# Minibinder variants against a putative zinc ribbon domain-containing protein

Target, a putative zinc ribbon domain-containing protein: MKMCIACGMPMTAIADYPLHDMSKNYCKHCAHNDGTMKSFDEKWHEVTLKYANNHNIDYSVAKETAYTILKKLPAWKRRW

Starting minibinder: PSVAELVQRLGELVQKLKRGEFSEADFKEMKSILAQLAPPDGPPRLPEELARELSKLSSEDREIIGHMYILMFPNQ

Co-folded model of the target and the binder:
Amino acid sequence: MKMCIACGMPMTAIADYPLHDMSKNYCKHCAHNDGTMKSFDEKWHEVTLKYANNHNIDYSVAKETAYTILKKLPAWKRRW
Amino acid sequence: PSVAELVQRLGELVQKLKRGEFSEADFKEMKSILAQLAPPDGPPRLPEELARELSKLSSEDREIIGHMYILMFPNQ
Repeated sequence: MKMCIACGMPMTAIADYPLHDMSKNYCKHCAHNDGTMKSFDEKWHEVTLKYANNHNIDYSVAKETAYTILKKLPAWKRRW
Repeated sequence: PSVAELVQRLGELVQKLKRGEFSEADFKEMKSILAQLAPPDGPPRLPEELARELSKLSSEDREIIGHMYILMFPNQ
């Protein structure tokens, strides 16, 4: 079982992979329709809106929280 | 507890989080469950069974679980 490098979701079935391509290390929700991985800015905006809209979290808090989570993931990490 | 029981409880805790009803006790319970299922310094518990049980949760809920794991075990 792989964990998506871009959002951390456990990928538990072939349907979780972009274009059913199990060689990818990111999930279909972190991919464009052509199977390429979304940018950090696209994913950050998407996760921010999810938390703000679906989890009733203040937008500025949601944006900071999403950034913190995503920057710890392998796709987005920076060296310190 | 079994992998099925742990994943079922994990799903219930995710629903509490989504409703804004997530206490400090809930946080500690979720962290304990995640450590039992996927310890940060070891292999996942019964990985085939774990994958089957996790597939019963929505992809949205599994993403939330992934986010919580990252927050709870930050130095992987």

Every structure and every effect on binding described here comes from calculation rather than experiment.

## Glu63Lys

Glu63Lys is predicted to be severely damaging, so the starting design remains the incumbent. Glu63, on binder helix 4, rests against target Cys7 and forms a salt bridge with target Lys50. The mutant cannot be placed reliably, plausibly because its new positive charge repels Lys50.

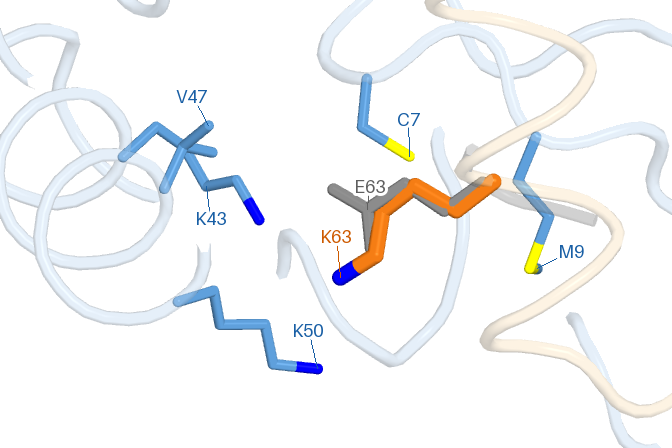
Glu63Lys, with the old side chain gray, the new one orange and target residues, including Cys7, Lys43 and Lys50, blue. Here and below, any dashes link polar atoms that lie close in one sampled model; the discussion ignores those that don't recur across predictions.

## Ile64Asp

Ile64Asp gives a better predicted binder, which becomes the incumbent. On helix 4, isoleucine simply leans on target His55, whereas aspartate hydrogen-bonds to it and forms a salt bridge with target Lys50. Binder His67 also gains contact with target Val47. A short polar side chain appears to suit the polar groups near position 64.

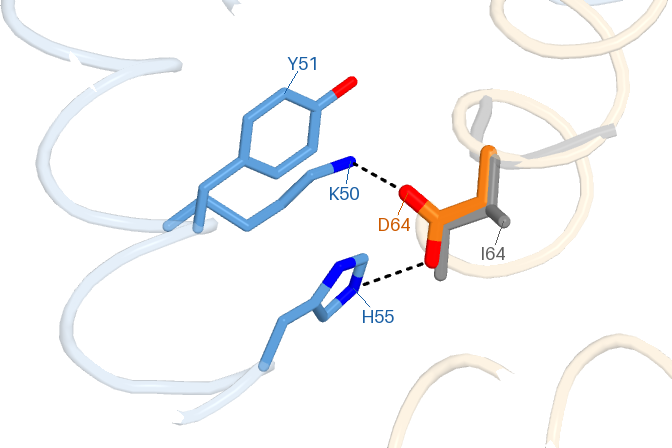
Ile64Asp beside target Lys50, Tyr51 and His55.

## Arg62Gln

Predicted binding is far weaker with Arg62Gln. Arg62, on helix 4, lies against target Met9 and Pro10, hydrogen-bonds to the target's Pro10 backbone and Thr12, and pairs with target Asp16. No dependable complex emerges with glutamine, which probably lacks the reach and charge to sustain this network.

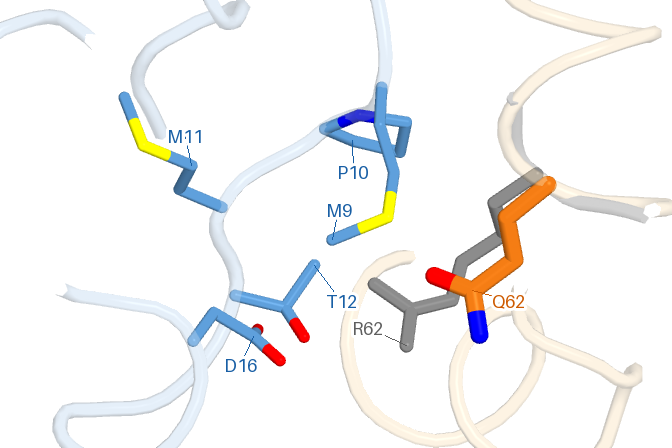
Arg62Gln with target Met9, Pro10, Thr12 and Asp16.

## Asp64Ile + His67Ala

The calculation strongly disfavors Asp64Ile + His67Ala. The first mutation undoes the earlier gain. The second removes a helix 4 ring that hydrogen-bonds to the target's Cys7 backbone and Tyr51 while nestling among target Val47, Tyr51 and Ile69. The resulting binding mode is uncertain, and the share due to alanine is not isolated.

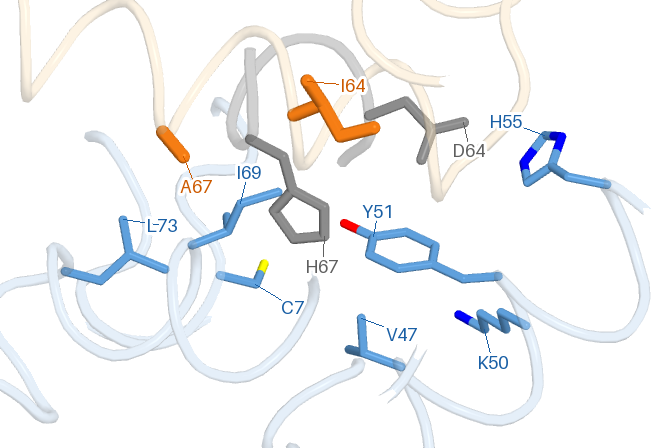
Asp64Ile + His67Ala near target Cys7, Lys50, Tyr51, His55 and Ile69.

## Leu50Lys

Leu50Lys yields a poorer predicted binder. Leu50, on helix 3, touches target Met1, but lysine finds no lasting partner. Binder Leu54 also loses target Pro10, although binder Leu46 and Glu60 pick up target Met1 and Lys50, respectively. The nonpolar methionine seems to prefer a hydrophobic neighbor.

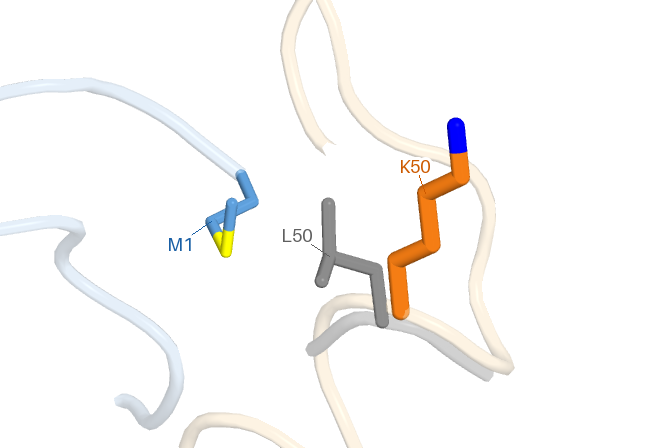
Leu50Lys next to target Met1.

## Arg62Val

With Arg62Val, the modelled interface deteriorates sharply. No trustworthy bound arrangement remains. Short, nonpolar valine can supply neither arginine's hydrogen bonds nor its salt bridge to target Asp16, which likely explains the loss.

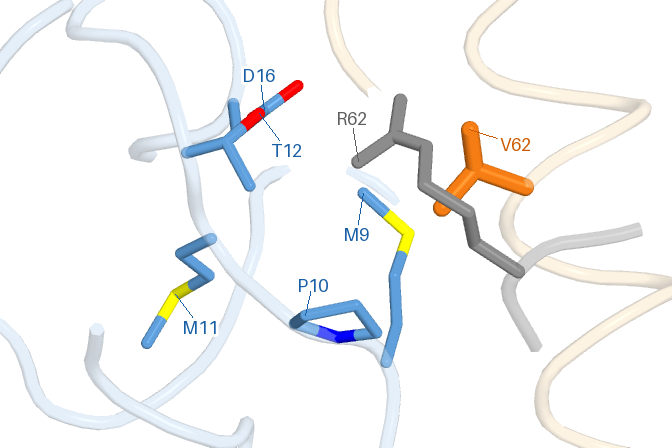
Arg62Val facing target Met9, Pro10, Thr12 and Asp16.

## Ser55Ala

Ser55Ala is predicted to be tolerated, without displacing the incumbent. Serine on helix 3 hydrogen-bonds to target Thr12, which alanine only grazes. That bond apparently contributes little, perhaps because water can replace it.

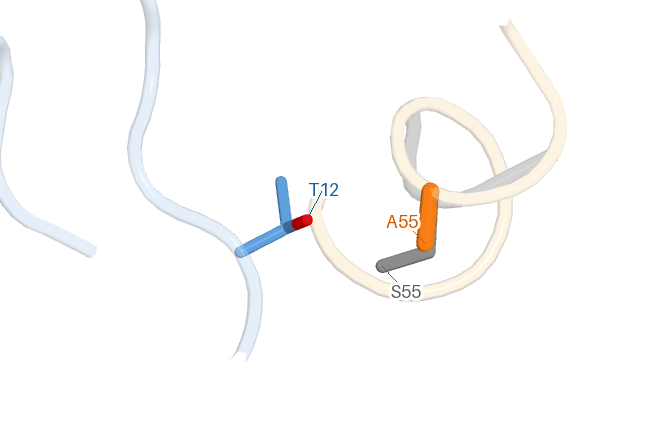
Ser55Ala beside target Thr12.

## His67Met + Ile70Glu

His67Met + Ile70Glu, both on helix 4, is predicted to be damaging. Met67 fits among target Cys7, Val47, Ile69 and Leu70 but lacks both of histidine's hydrogen bonds. Ile70 contacts target Lys72 and Leu73, whereas Glu70 lies against nonpolar target Ile69 and Leu73 and forms no salt bridge. Contacts elsewhere also shift, with losses along binder helix 3. Either the missing hydrogen bonds or the poorly accommodated charge could be responsible.

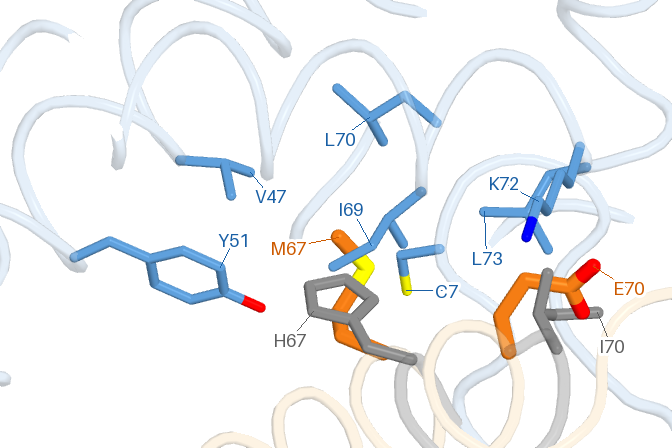
His67Met + Ile70Glu among target Cys7, Tyr51, Ile69, Lys72 and Leu73.

## Asp64Glu + Leu71Arg

Predicted binding is weaker for Asp64Glu + Leu71Arg. The longer Glu64 keeps the hydrogen bond to target His55 but loses the salt bridge to target Lys50. Further along helix 4, Arg71 still meets target Ile69, bringing a charge toward a hydrophobic partner. Both changes are plausible liabilities, and this candidate cannot separate them.

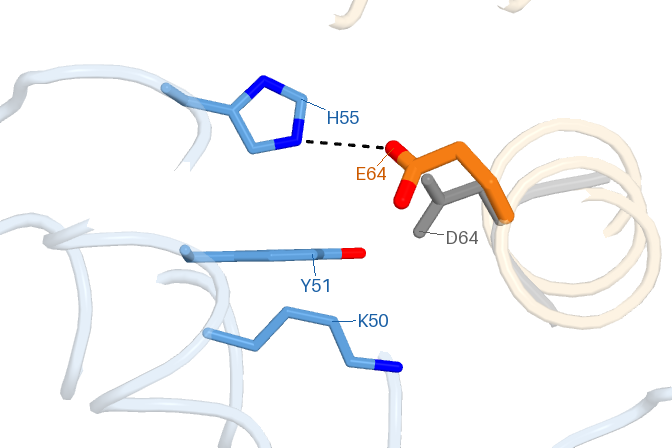
Asp64Glu with target Lys50, Tyr51 and His55.

## Leu54Ala + Glu60Phe

Leu54Ala + Glu60Phe is disfavored by the calculation. On helix 3, Leu54 covers target Met1, Pro10 and Thr12, while alanine scarcely reaches Thr12. On helix 4, Phe60 replaces a marginally engaged glutamate, contacting target Lys50, Asn54 and His55 and making a backbone hydrogen bond to Lys50. Losing the leucine may outweigh these additions, though phenylalanine could itself be unhelpful.

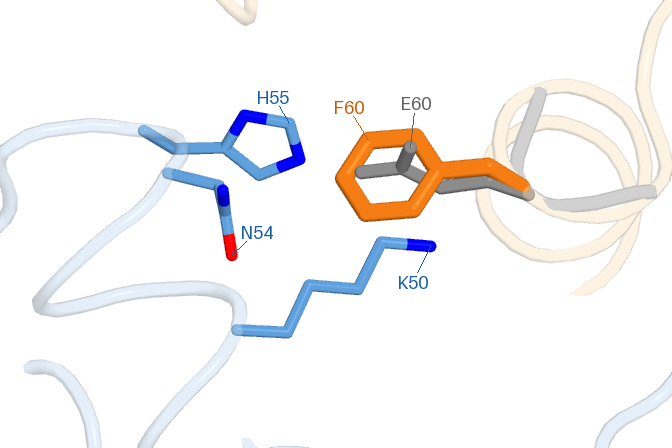
Glu60Phe near target Lys50, Asn54 and His55.

## Ser55Asn

Ser55Asn leaves predicted binding essentially unchanged, and the incumbent keeps serine. Asparagine preserves the hydrogen bond to target Thr12 and adds some packing against it. Together with the alanine result, this suggests a permissive position.

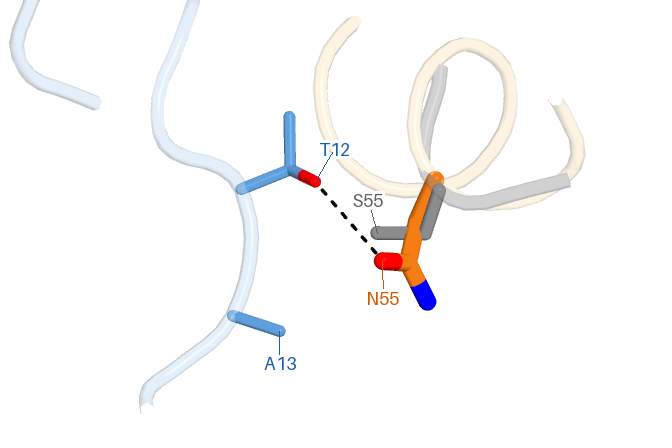
Ser55Asn alongside target Thr12 and Ala13.

## His67Ile

His67Ile produces a much poorer predicted binder. The complex cannot be modelled with confidence. Branched, nonpolar isoleucine cannot reproduce histidine's hydrogen bonds to the target's Cys7 backbone and Tyr51. This single mutation suggests that hydrophobic bulk is insufficient here, consistent with the candidates containing Ala67 and Met67.

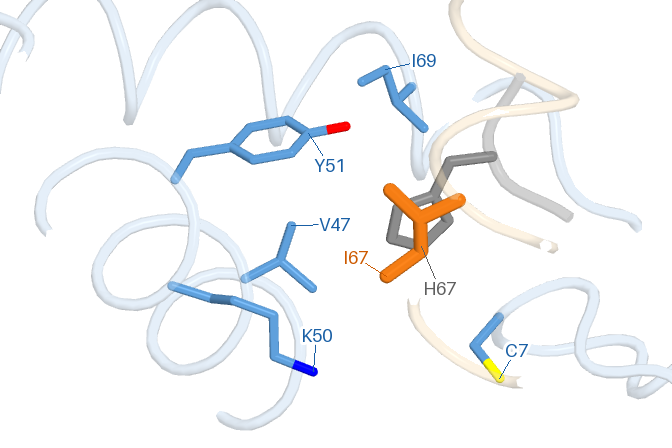
His67Ile amid target Cys7, Val47, Tyr51 and Ile69.

## Glu63Met

Glu63Met is predicted to be advantageous and joins Asp64 in the incumbent. Beforehand, Glu63 touches target Cys7 and forms salt bridges with target Lys43 and Lys50; methionine instead lies along Cys7 and Lys50. Binder Glu60 now pairs with Lys50, and binder Leu17 and Leu71 gain target His55 and Lys72, respectively, while binder Arg62 and His67 shed some packing. Position 63 thus seems not to need an acid when neighboring acids can engage Lys50, which supports repulsion as the problem with Glu63Lys.

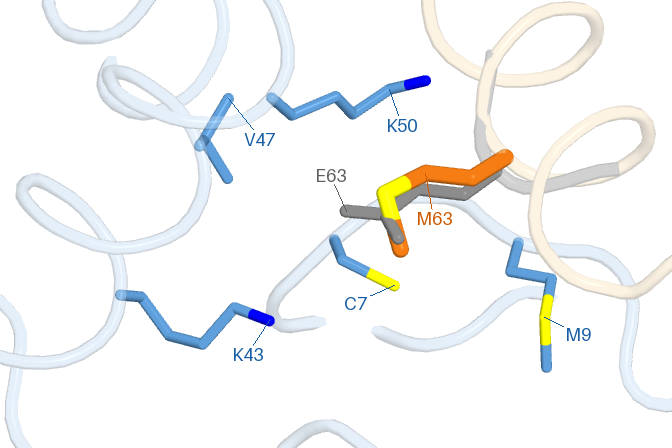
Glu63Met with target Cys7, Lys43 and Lys50.

## Leu71Phe

The modelled interface deteriorates with Leu71Phe. Leucine touches both Ile69 and Lys72 of the target, but phenylalanine retains only Ile69. Its rigid ring probably fits this surface less well, despite being hydrophobic.

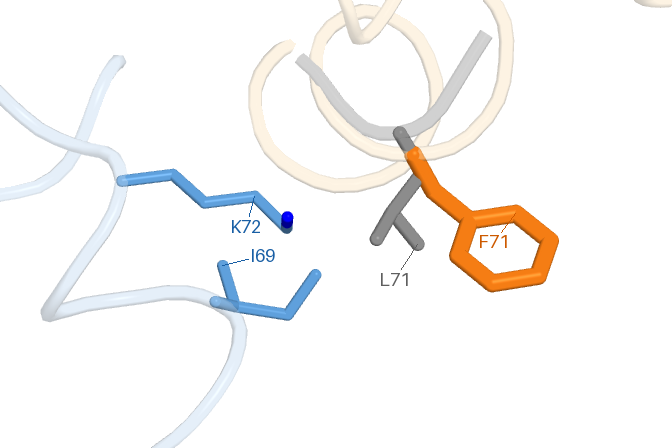
Leu71Phe beside target Ile69 and Lys72.

## Arg62Asn

Arg62Asn is heavily disfavored by the calculation. Asparagine merely rests on target Pro10, giving up arginine's hydrogen bonds and its salt bridge with target Asp16. Binder Ser55 and Leu71 also lose contacts. Like glutamine and valine, asparagine points to a need for a long, positively charged side chain.

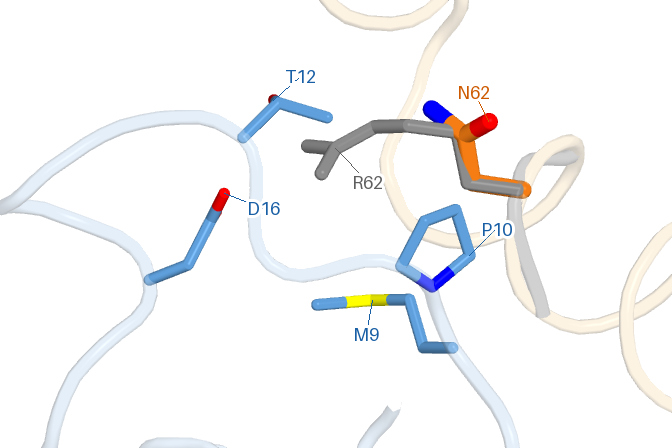
Arg62Asn opposite target Met9, Pro10, Thr12 and Asp16.

## Ala51Gly

Ala51Gly weakens predicted binding. Alanine on helix 3 sits against target Met1 and Thr12, which glycine hardly reaches. The missing methyl group may cost both packing and helix stability.

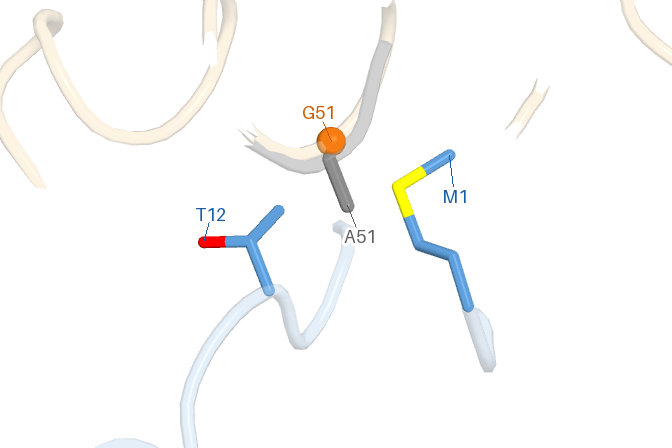
Ala51Gly near target Met1 and Thr12.

## Ala38Met

The modelled interface improves with Ala38Met, which is carried forward. Ala38, in a binder loop, has no consistent target contact, whereas methionine extends to target Met3. Binder Arg62 regains target Met9, and binder Ala51 loses target Met1. The longer side chain may help by widening the hydrophobic contact area.

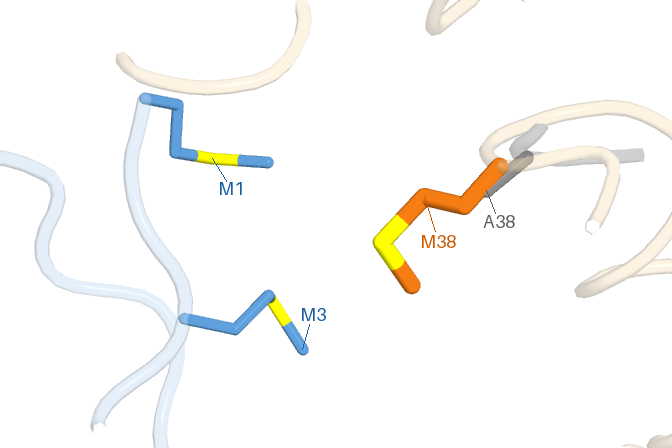
Ala38Met with target Met1 and Met3.

## Glu60Asp + Asp64Thr

Glu60Asp + Asp64Thr is favored by the calculation and becomes the incumbent. Asp60 keeps glutamate's salt bridge to target Lys50 and hydrogen bond to target Asn54, adding packing and a backbone hydrogen bond with Lys50. Thr64 hydrogen-bonds to that lysine, replacing aspartate's salt bridge and its bond to target His55. The pair may fit around Lys50 more closely, though neither mutation can be credited alone. Binder Met38 loses target Met3, so that contact appears dispensable.

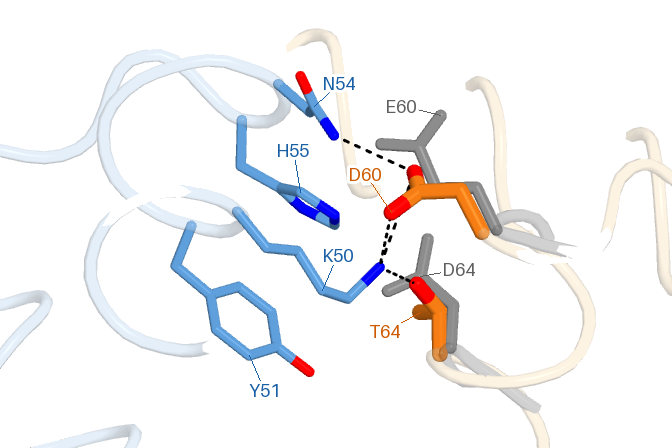
Glu60Asp + Asp64Thr around target Lys50, Tyr51, Asn54 and His55.

## Ala38Met + Glu60Asp + Glu63Met + Ile64Thr

The best design overall carries these mutations, and its predicted binding is far stronger than that of the start.

Final sequence: PSVAELVQRLGELVQKLKRGEFSEADFKEMKSILAQLMPPDGPPRLPEELARELSKLSSDDRMTIGHMYILMFPNQ

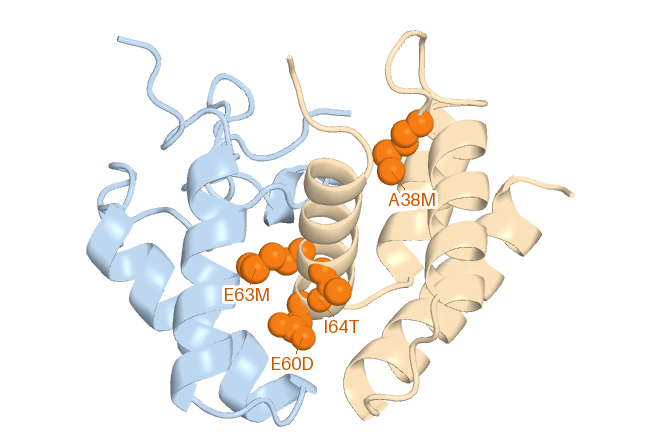
The final complex, with the target pale blue, the binder pale orange and side chains that differ from the start as orange spheres.

The predictions favor a binder anchored by two helix 4 residues: Arg62, reaching target Pro10, Thr12 and Asp16, and His67, hydrogen-bonding to the target's Cys7 backbone and Tyr51. Around target Lys50, they prefer a short acid at binder position 60 combined with a small polar residue at 64, plus methionine at 63.

Nonpolar side chains are favored on either side. Binder Leu50, Ala51 and Leu54 cover the target's Met1, Pro10 and Thr12 patch, while binder Ile70 and Leu71 meet target Ile69, Lys72 and Leu73, although the evidence for positions 54 and 70 comes only from paired mutations. Methionine is favored at binder position 38 without a lasting contact to explain it, and position 55 accepts serine, alanine or asparagine.

The calculations argue most strongly against replacing binder Arg62 or His67 or placing lysine at 63, and also against lysine at 50, glycine at 51 and phenylalanine at 71.